The target is the copper ion binding protein of Zymomonas.

Target sequence: MTRLIIQVDGMHCEHCVKAIENGLGQLDGITEVKVSLKNKAVTVDYSAEKITEEAIRKEIEDLGYEVQG

Starting binder: PRNETFEELFARFDRLKARAGDSALSRRLVRRISNVRDRVAYNQAEGVPFAEIEASFKGLLIRLLRDLRRQIRDDLYAPR

Modelled complex:
């Protein structure tokens, strides 16, 4: 089980939290998603044999945000 | 320097969307830009300061619109 912390631009409100949680939660291999509006960060626990860091970053971008890191 | 408003940028999106083909890449770009529109709208409704909304979304929106225009052109000359 692997933890990834991603800096995401554009998360200013609670709608952002739900959009990211729902979008990432649909992906196979995601165990947990935590969004911090304070830190402008998304923390993802995932199974590396099922999903890649690149796929997680791409999904956040597809939701209408910009990944910074 | 470009000083387009979100209203002008989304009007450009609507014009480009009308020309967009059914390629997977064009459909994905249309979807991404539509999601940016939703993000901007929700931030506005929540009272997020406009400067923060611009800083987060305007550059991204401009880049995605360029990518969509390019993809429409690519679909005409080398559809894949």
């Amino acid at each position: 089980m692997t933890r990834l912390i991603i800096q995401v631009d554009g998360m200013h409100c609670e709608h952002c939290v739900k959009a990211i949680e729902n979008g990432l939660g649909q992906l196979d291999g995601i165990t947990e998603v935590k969004v911090s509006l304070k830190n402008k960060a998304v923390t993802v626990d995932y199974s590396a044999e099922k999903i890649t860091e690149e796929a997680i970053r791409k999904e956040i971008e597809d939701l209408g945000y910009e990944v910074q890191g | 320097p470009r000083n387009e408003t979100f209203e002008e940028l989304f009007a450009r999106f609507d014009r480009l969307k009308a020309r967009a083909g059914d390629s997977a890449l064009s459909r994905r770009l249309v979807r991404r830009i539509s999601n940016v529109r939703d993000r901007v709208a929700y931030n506005q409704a929540e009272g997020v300061p406009f400067a923060e909304i611009e800083a987060s979304f305007k550059g991204l929106l401009i880049r995605l619109l360029r990518d969509l225009r390019r993809q429409i052109r690519d679909d005409l000359y080398a559809p894949r």

Every structure and binding effect described here is a computational prediction, not a measurement.

The first design makes the replacement R32M in the binder's helix 2, and the modeled complex suggests much looser binding than at the start. R32 rests against the target's D62, whereas the methionine variant cannot be placed reliably. A positive side chain probably suits this acidic surface.

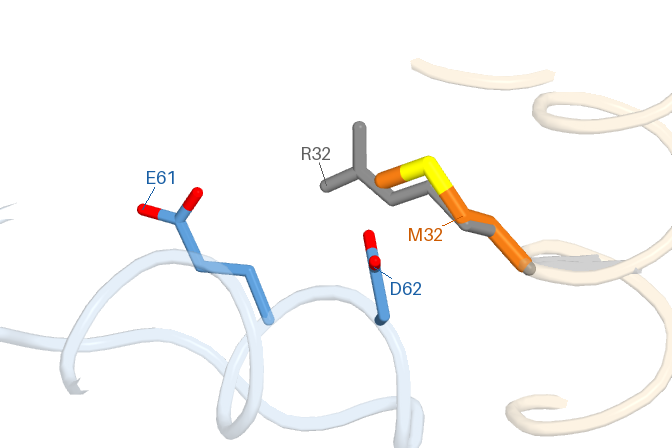
R32M laid onto the earlier pose, with the old side chain gray, the new one orange and target E61 and D62 blue. In every panel, a dashed line is a polar contact in that particular model; a bond that most other predictions lack is treated as absent in the text.

Putting R28Y into the same helix should make binding much weaker than in the parent sequence, still the starting binder. R28 lies against the target's like-charged K58 but forms a salt bridge with its D62. Tyrosine cannot keep that bridge, which may be why no clear binding mode emerges.

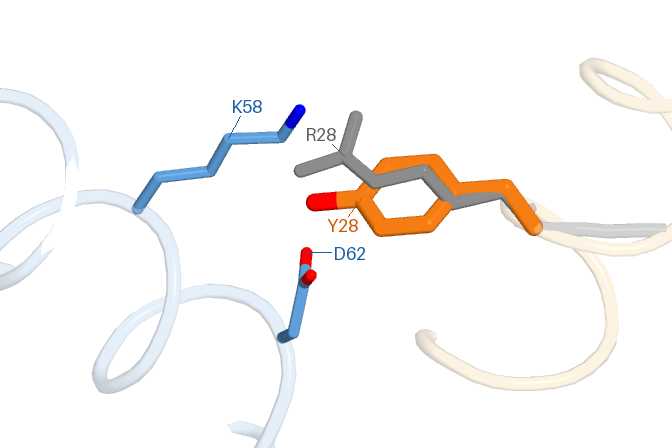
R28Y laid onto the earlier pose, beside target K58 and D62.

Given S56N, in helix 3, the model expects diminished binding. The serine hydrogen-bonds to target D9 and H12 and sits against the histidine. Asparagine leaves the docking uncertain; although also polar, it may be too long for this spot.

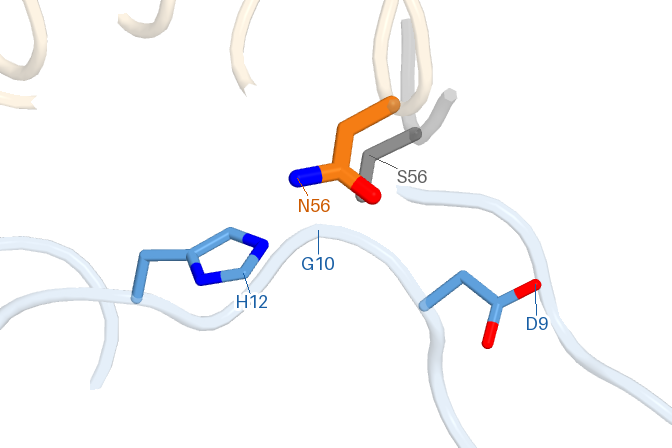
S56N with target D9, G10 and H12.

N43H, in helix 2, weakens predicted affinity. N43 only grazes target G10, H12, C13 and C16, and the histidine variant has no dependable pose. Such light contacts explain little, though the ring may crowd the target's loop.

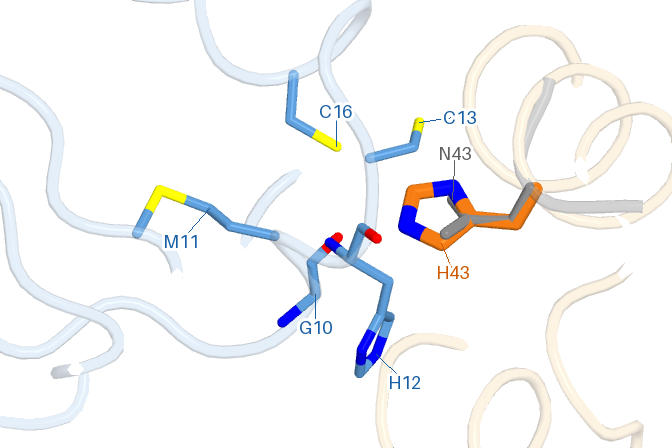
N43H laid onto the earlier pose, near target G10, H12, C13 and C16.

The binder with R39N, also in helix 2, is predicted to outbind the parent sequence. Arginine simply lies against target G64 and Y65. Asparagine keeps the Y65 packing and hydrogen-bonds to that residue and to the backbone of L63 and G64, so a short amide seems well matched to this exposed main chain. Binder R28, R32 and F57 also gain packing against target D62, E61 and Y65, respectively. R39N is carried forward.

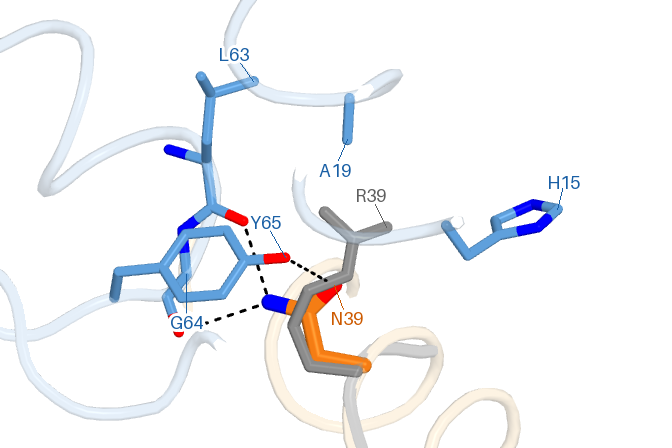
R39N with target H15, A19, L63, G64 and Y65.

For L60K, in helix 3, the predicted outcome is a large loss of affinity. Leucine leans on the target's Y65, and with lysine the complex becomes poorly defined. The likely cost is putting a charge into a hydrophobic contact.

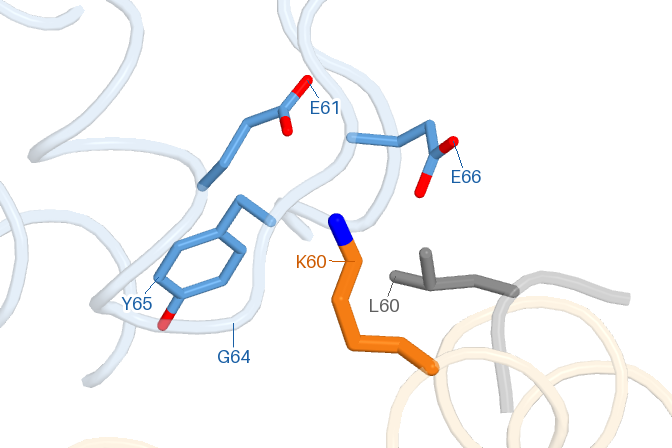
L60K with target E61, G64, Y65 and E66.

Modeling suggests that N35D, in helix 2, greatly loosens binding. N35 hydrogen-bonds to the backbone of target D62 and touches L63, while the variant has no convincing placement. Aspartate is nearly the same shape, so the trouble is presumably the lost hydrogen-bond donor, the negative charge beside an acidic helix, or both.

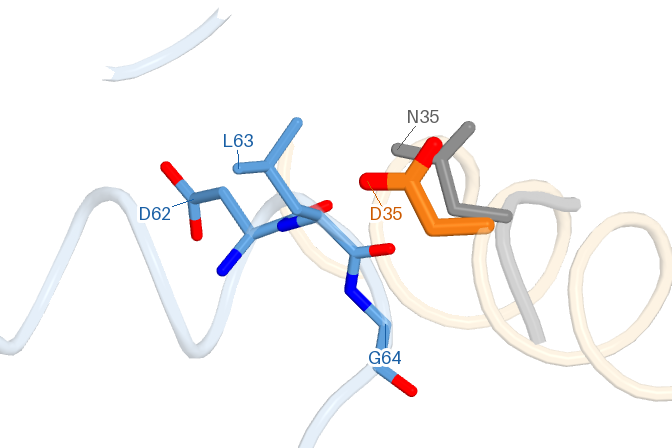
N35D laid onto the earlier pose, beside target D62, L63 and G64.

Adding E46Q/V48S should make binding much weaker. In the parent sequence, E46 in helix 2 meets target C13, and V48 in the following loop meets H12. Neither new residue holds a contact. Binder R28 and R32 stop packing against target D62, and S56 trades its hydrogen bond to target D9 for one to the G10 backbone. The effects of the two replacements cannot be separated.

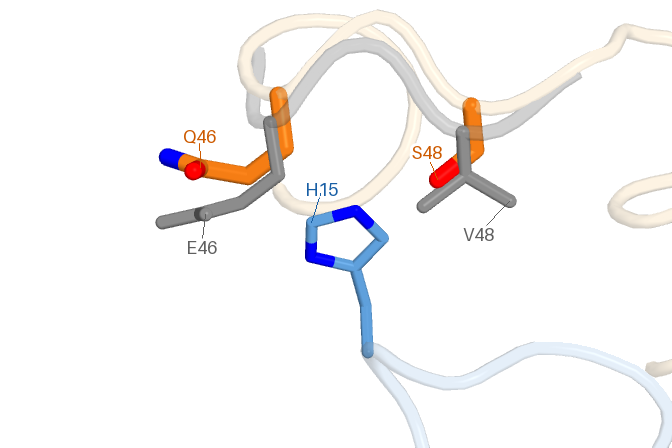
E46Q/V48S near target H15, with the old binder laid onto the new pose.

With R28E, the model expects poorer binding. In the current parent sequence, R28 forms salt bridges with target E61 and D62. Glutamate pairs with target K58 instead but brings its charge close to D62, and binder R32 loses its packing against E61. Alongside the tyrosine result, this suggests that pairing with the acids matters more than avoiding the lysine.

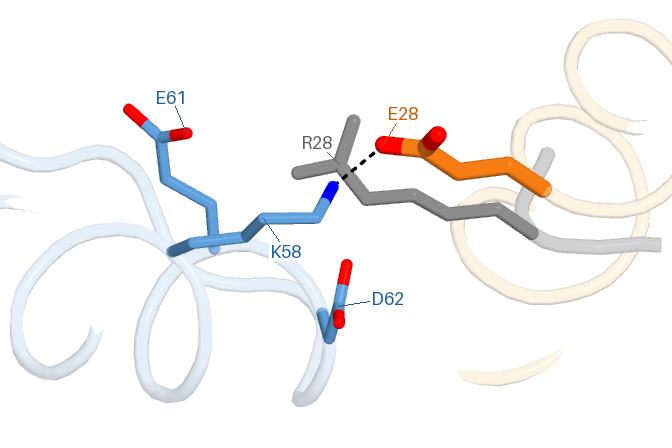
R28E with target K58, E61 and D62.

R32L lowers the computed affinity. Where arginine lies along target E61 and D62, leucine meets target E21 and L24, with the binder docked differently. As with methionine, a hydrophobic side chain seems unable to hold the binder on the acidic patch.

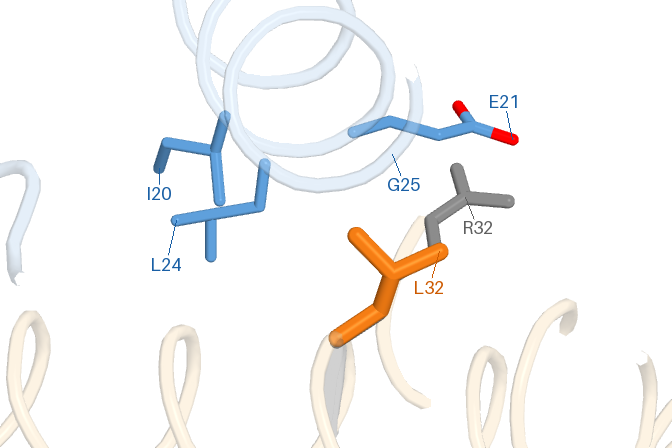
R32L near target I20, E21, L24 and G25, with the old binder laid onto the new pose.

The design with F57N, in helix 3, is expected to underperform the parent sequence. The phenyl ring covers target G10 and Y65, while asparagine makes no lasting contact. It probably lacks the reach and nonpolar surface to span them.

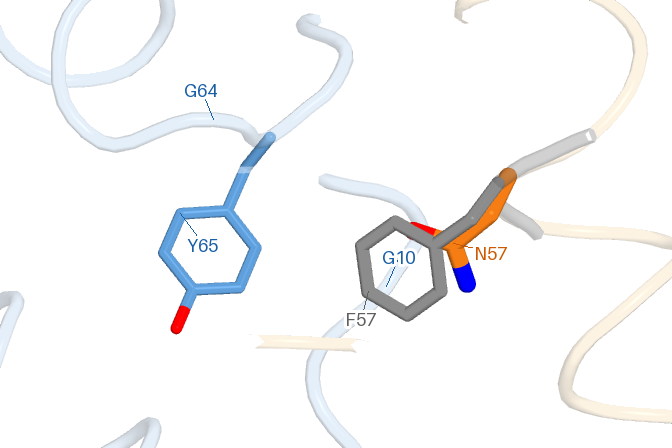
F57N with target G10, G64 and Y65.

For E46A/E52T, the prediction is a gain of affinity. Alanine only brushes target C13, where glutamate packs more fully, while in helix 3 threonine turns a glancing contact with target H12 into proper packing. Binder L60 loses its contact with target Y65. Shedding negative charge near a largely acidic site may help, as may the H12 packing, but neither replacement is tested alone. Both join the parent sequence.

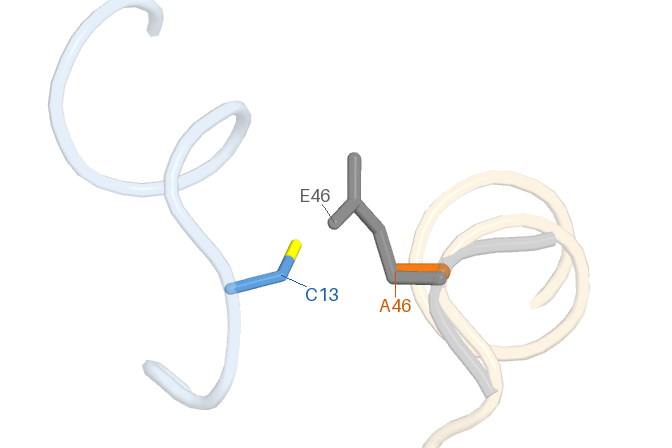
E46A with target C13.

The modeled complex suggests that Y42A, in helix 2, leaves binding about the same. Alanine touches target H15 as tyrosine does, and binder L60 regains its contact with target Y65. The ring appears dispensable, but the parent sequence keeps Y42.

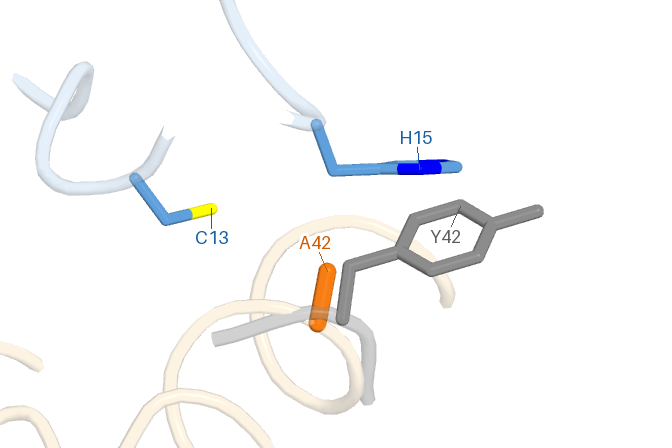
Y42A with target C13 and H15.

Introducing P1S at the binder's N-terminus should make binding tighter. Neither proline nor serine has a persistent contact with the target, so the interface offers no explanation. P1S is carried forward.

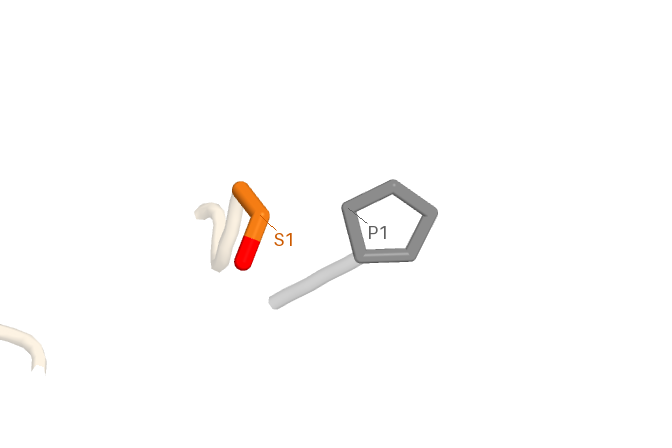
P1S, with the old binder laid onto the new pose and no target residue near enough to draw.

Given N39I/A55H, the model expects sharply diminished binding. Isoleucine lies against target G64 and Y65 but makes none of the asparagine's hydrogen bonds. In helix 3, A55 skims target D9, whereas histidine has no stable contact. Binder R32 gains a hydrogen bond to the target's E61 backbone. Losing the N39 bonds is a plausible cause, though A55H may contribute.

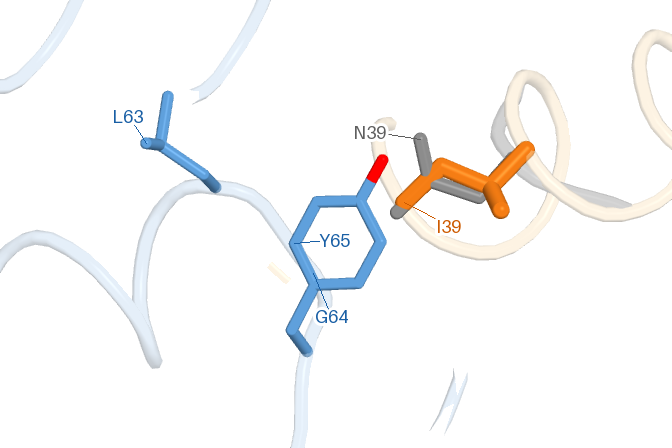
N39I with target L63, G64 and Y65.

N39D/V48I greatly weakens predicted affinity. In the parent sequence, N39 bonds to target L63, G64 and Y65, and V48 rests on target H12; the variant cannot be docked with confidence. Aspartate cannot donate hydrogen bonds to backbone carbonyls, and isoleucine may crowd the histidine, so either could be responsible.

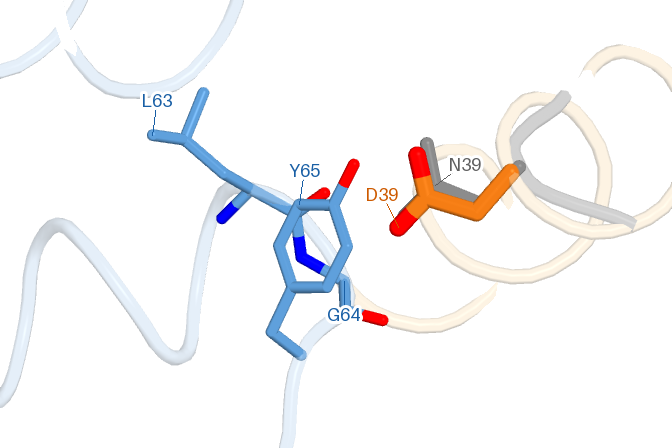
N39D laid onto the earlier pose, beside target L63, G64 and Y65.

The binder with D38I, in helix 2, is predicted to fall short of the parent sequence. D38 makes no consistent contact, and isoleucine only just reaches target H15. Binder R28 loses its salt bridge to target E61, and A46 its contact with C13, which hints at a small shift of the helix.

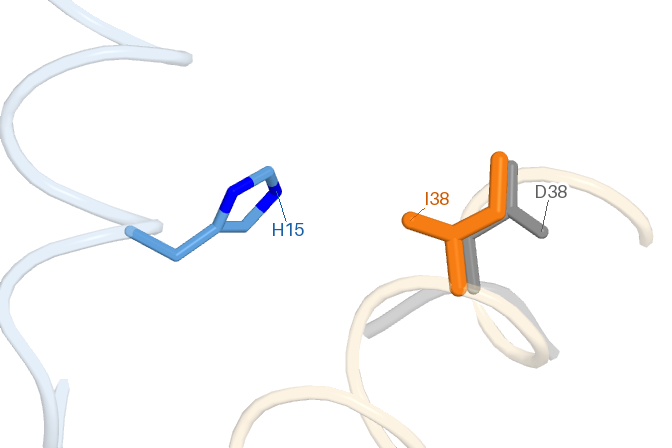
D38I with target H15.

The best design overall carries P1S/R39N/E46A/E52T. It is predicted to bind far better than the starting binder, and its interface is modeled with confidence.

Final binder: SRNETFEELFARFDRLKARAGDSALSRRLVRRISNVRDNVAYNQAAGVPFATIEASFKGLLIRLLRDLRRQIRDDLYAPR

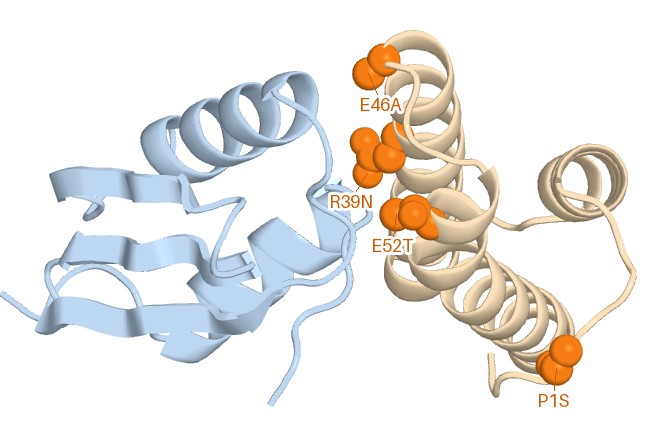
The final complex, with the target pale blue, the binder pale orange and the side chains of P1S/R39N/E46A/E52T as orange spheres.

The predictions favor a binder that meets the target's acidic helix with arginines: R28 bridging to E61 and D62, R32 lying along them, and R31, never varied here, bridging to E59 and D62. Next along binder helix 2, they favor neutral amides at N35 and N39, which hydrogen-bond to the target backbone from D62 to G64. Target Y65 is best served by hydrophobic partners, binder F57 and L60. Around target H12 and C13, the favored binder side chains are compact and uncharged: N43, A46, V48, T52 and S56, although positions 46, 48 and 52 change only in paired replacements. The ring of binder Y42 looks optional, and the preference for serine at position 1 remains unexplained.

The same predictions argue against giving up the arginine at binder position 28 or 32, putting an acid at 35 or probably at 39, enlarging 43 or 56, making 57 or 60 polar, and placing isoleucine at 38.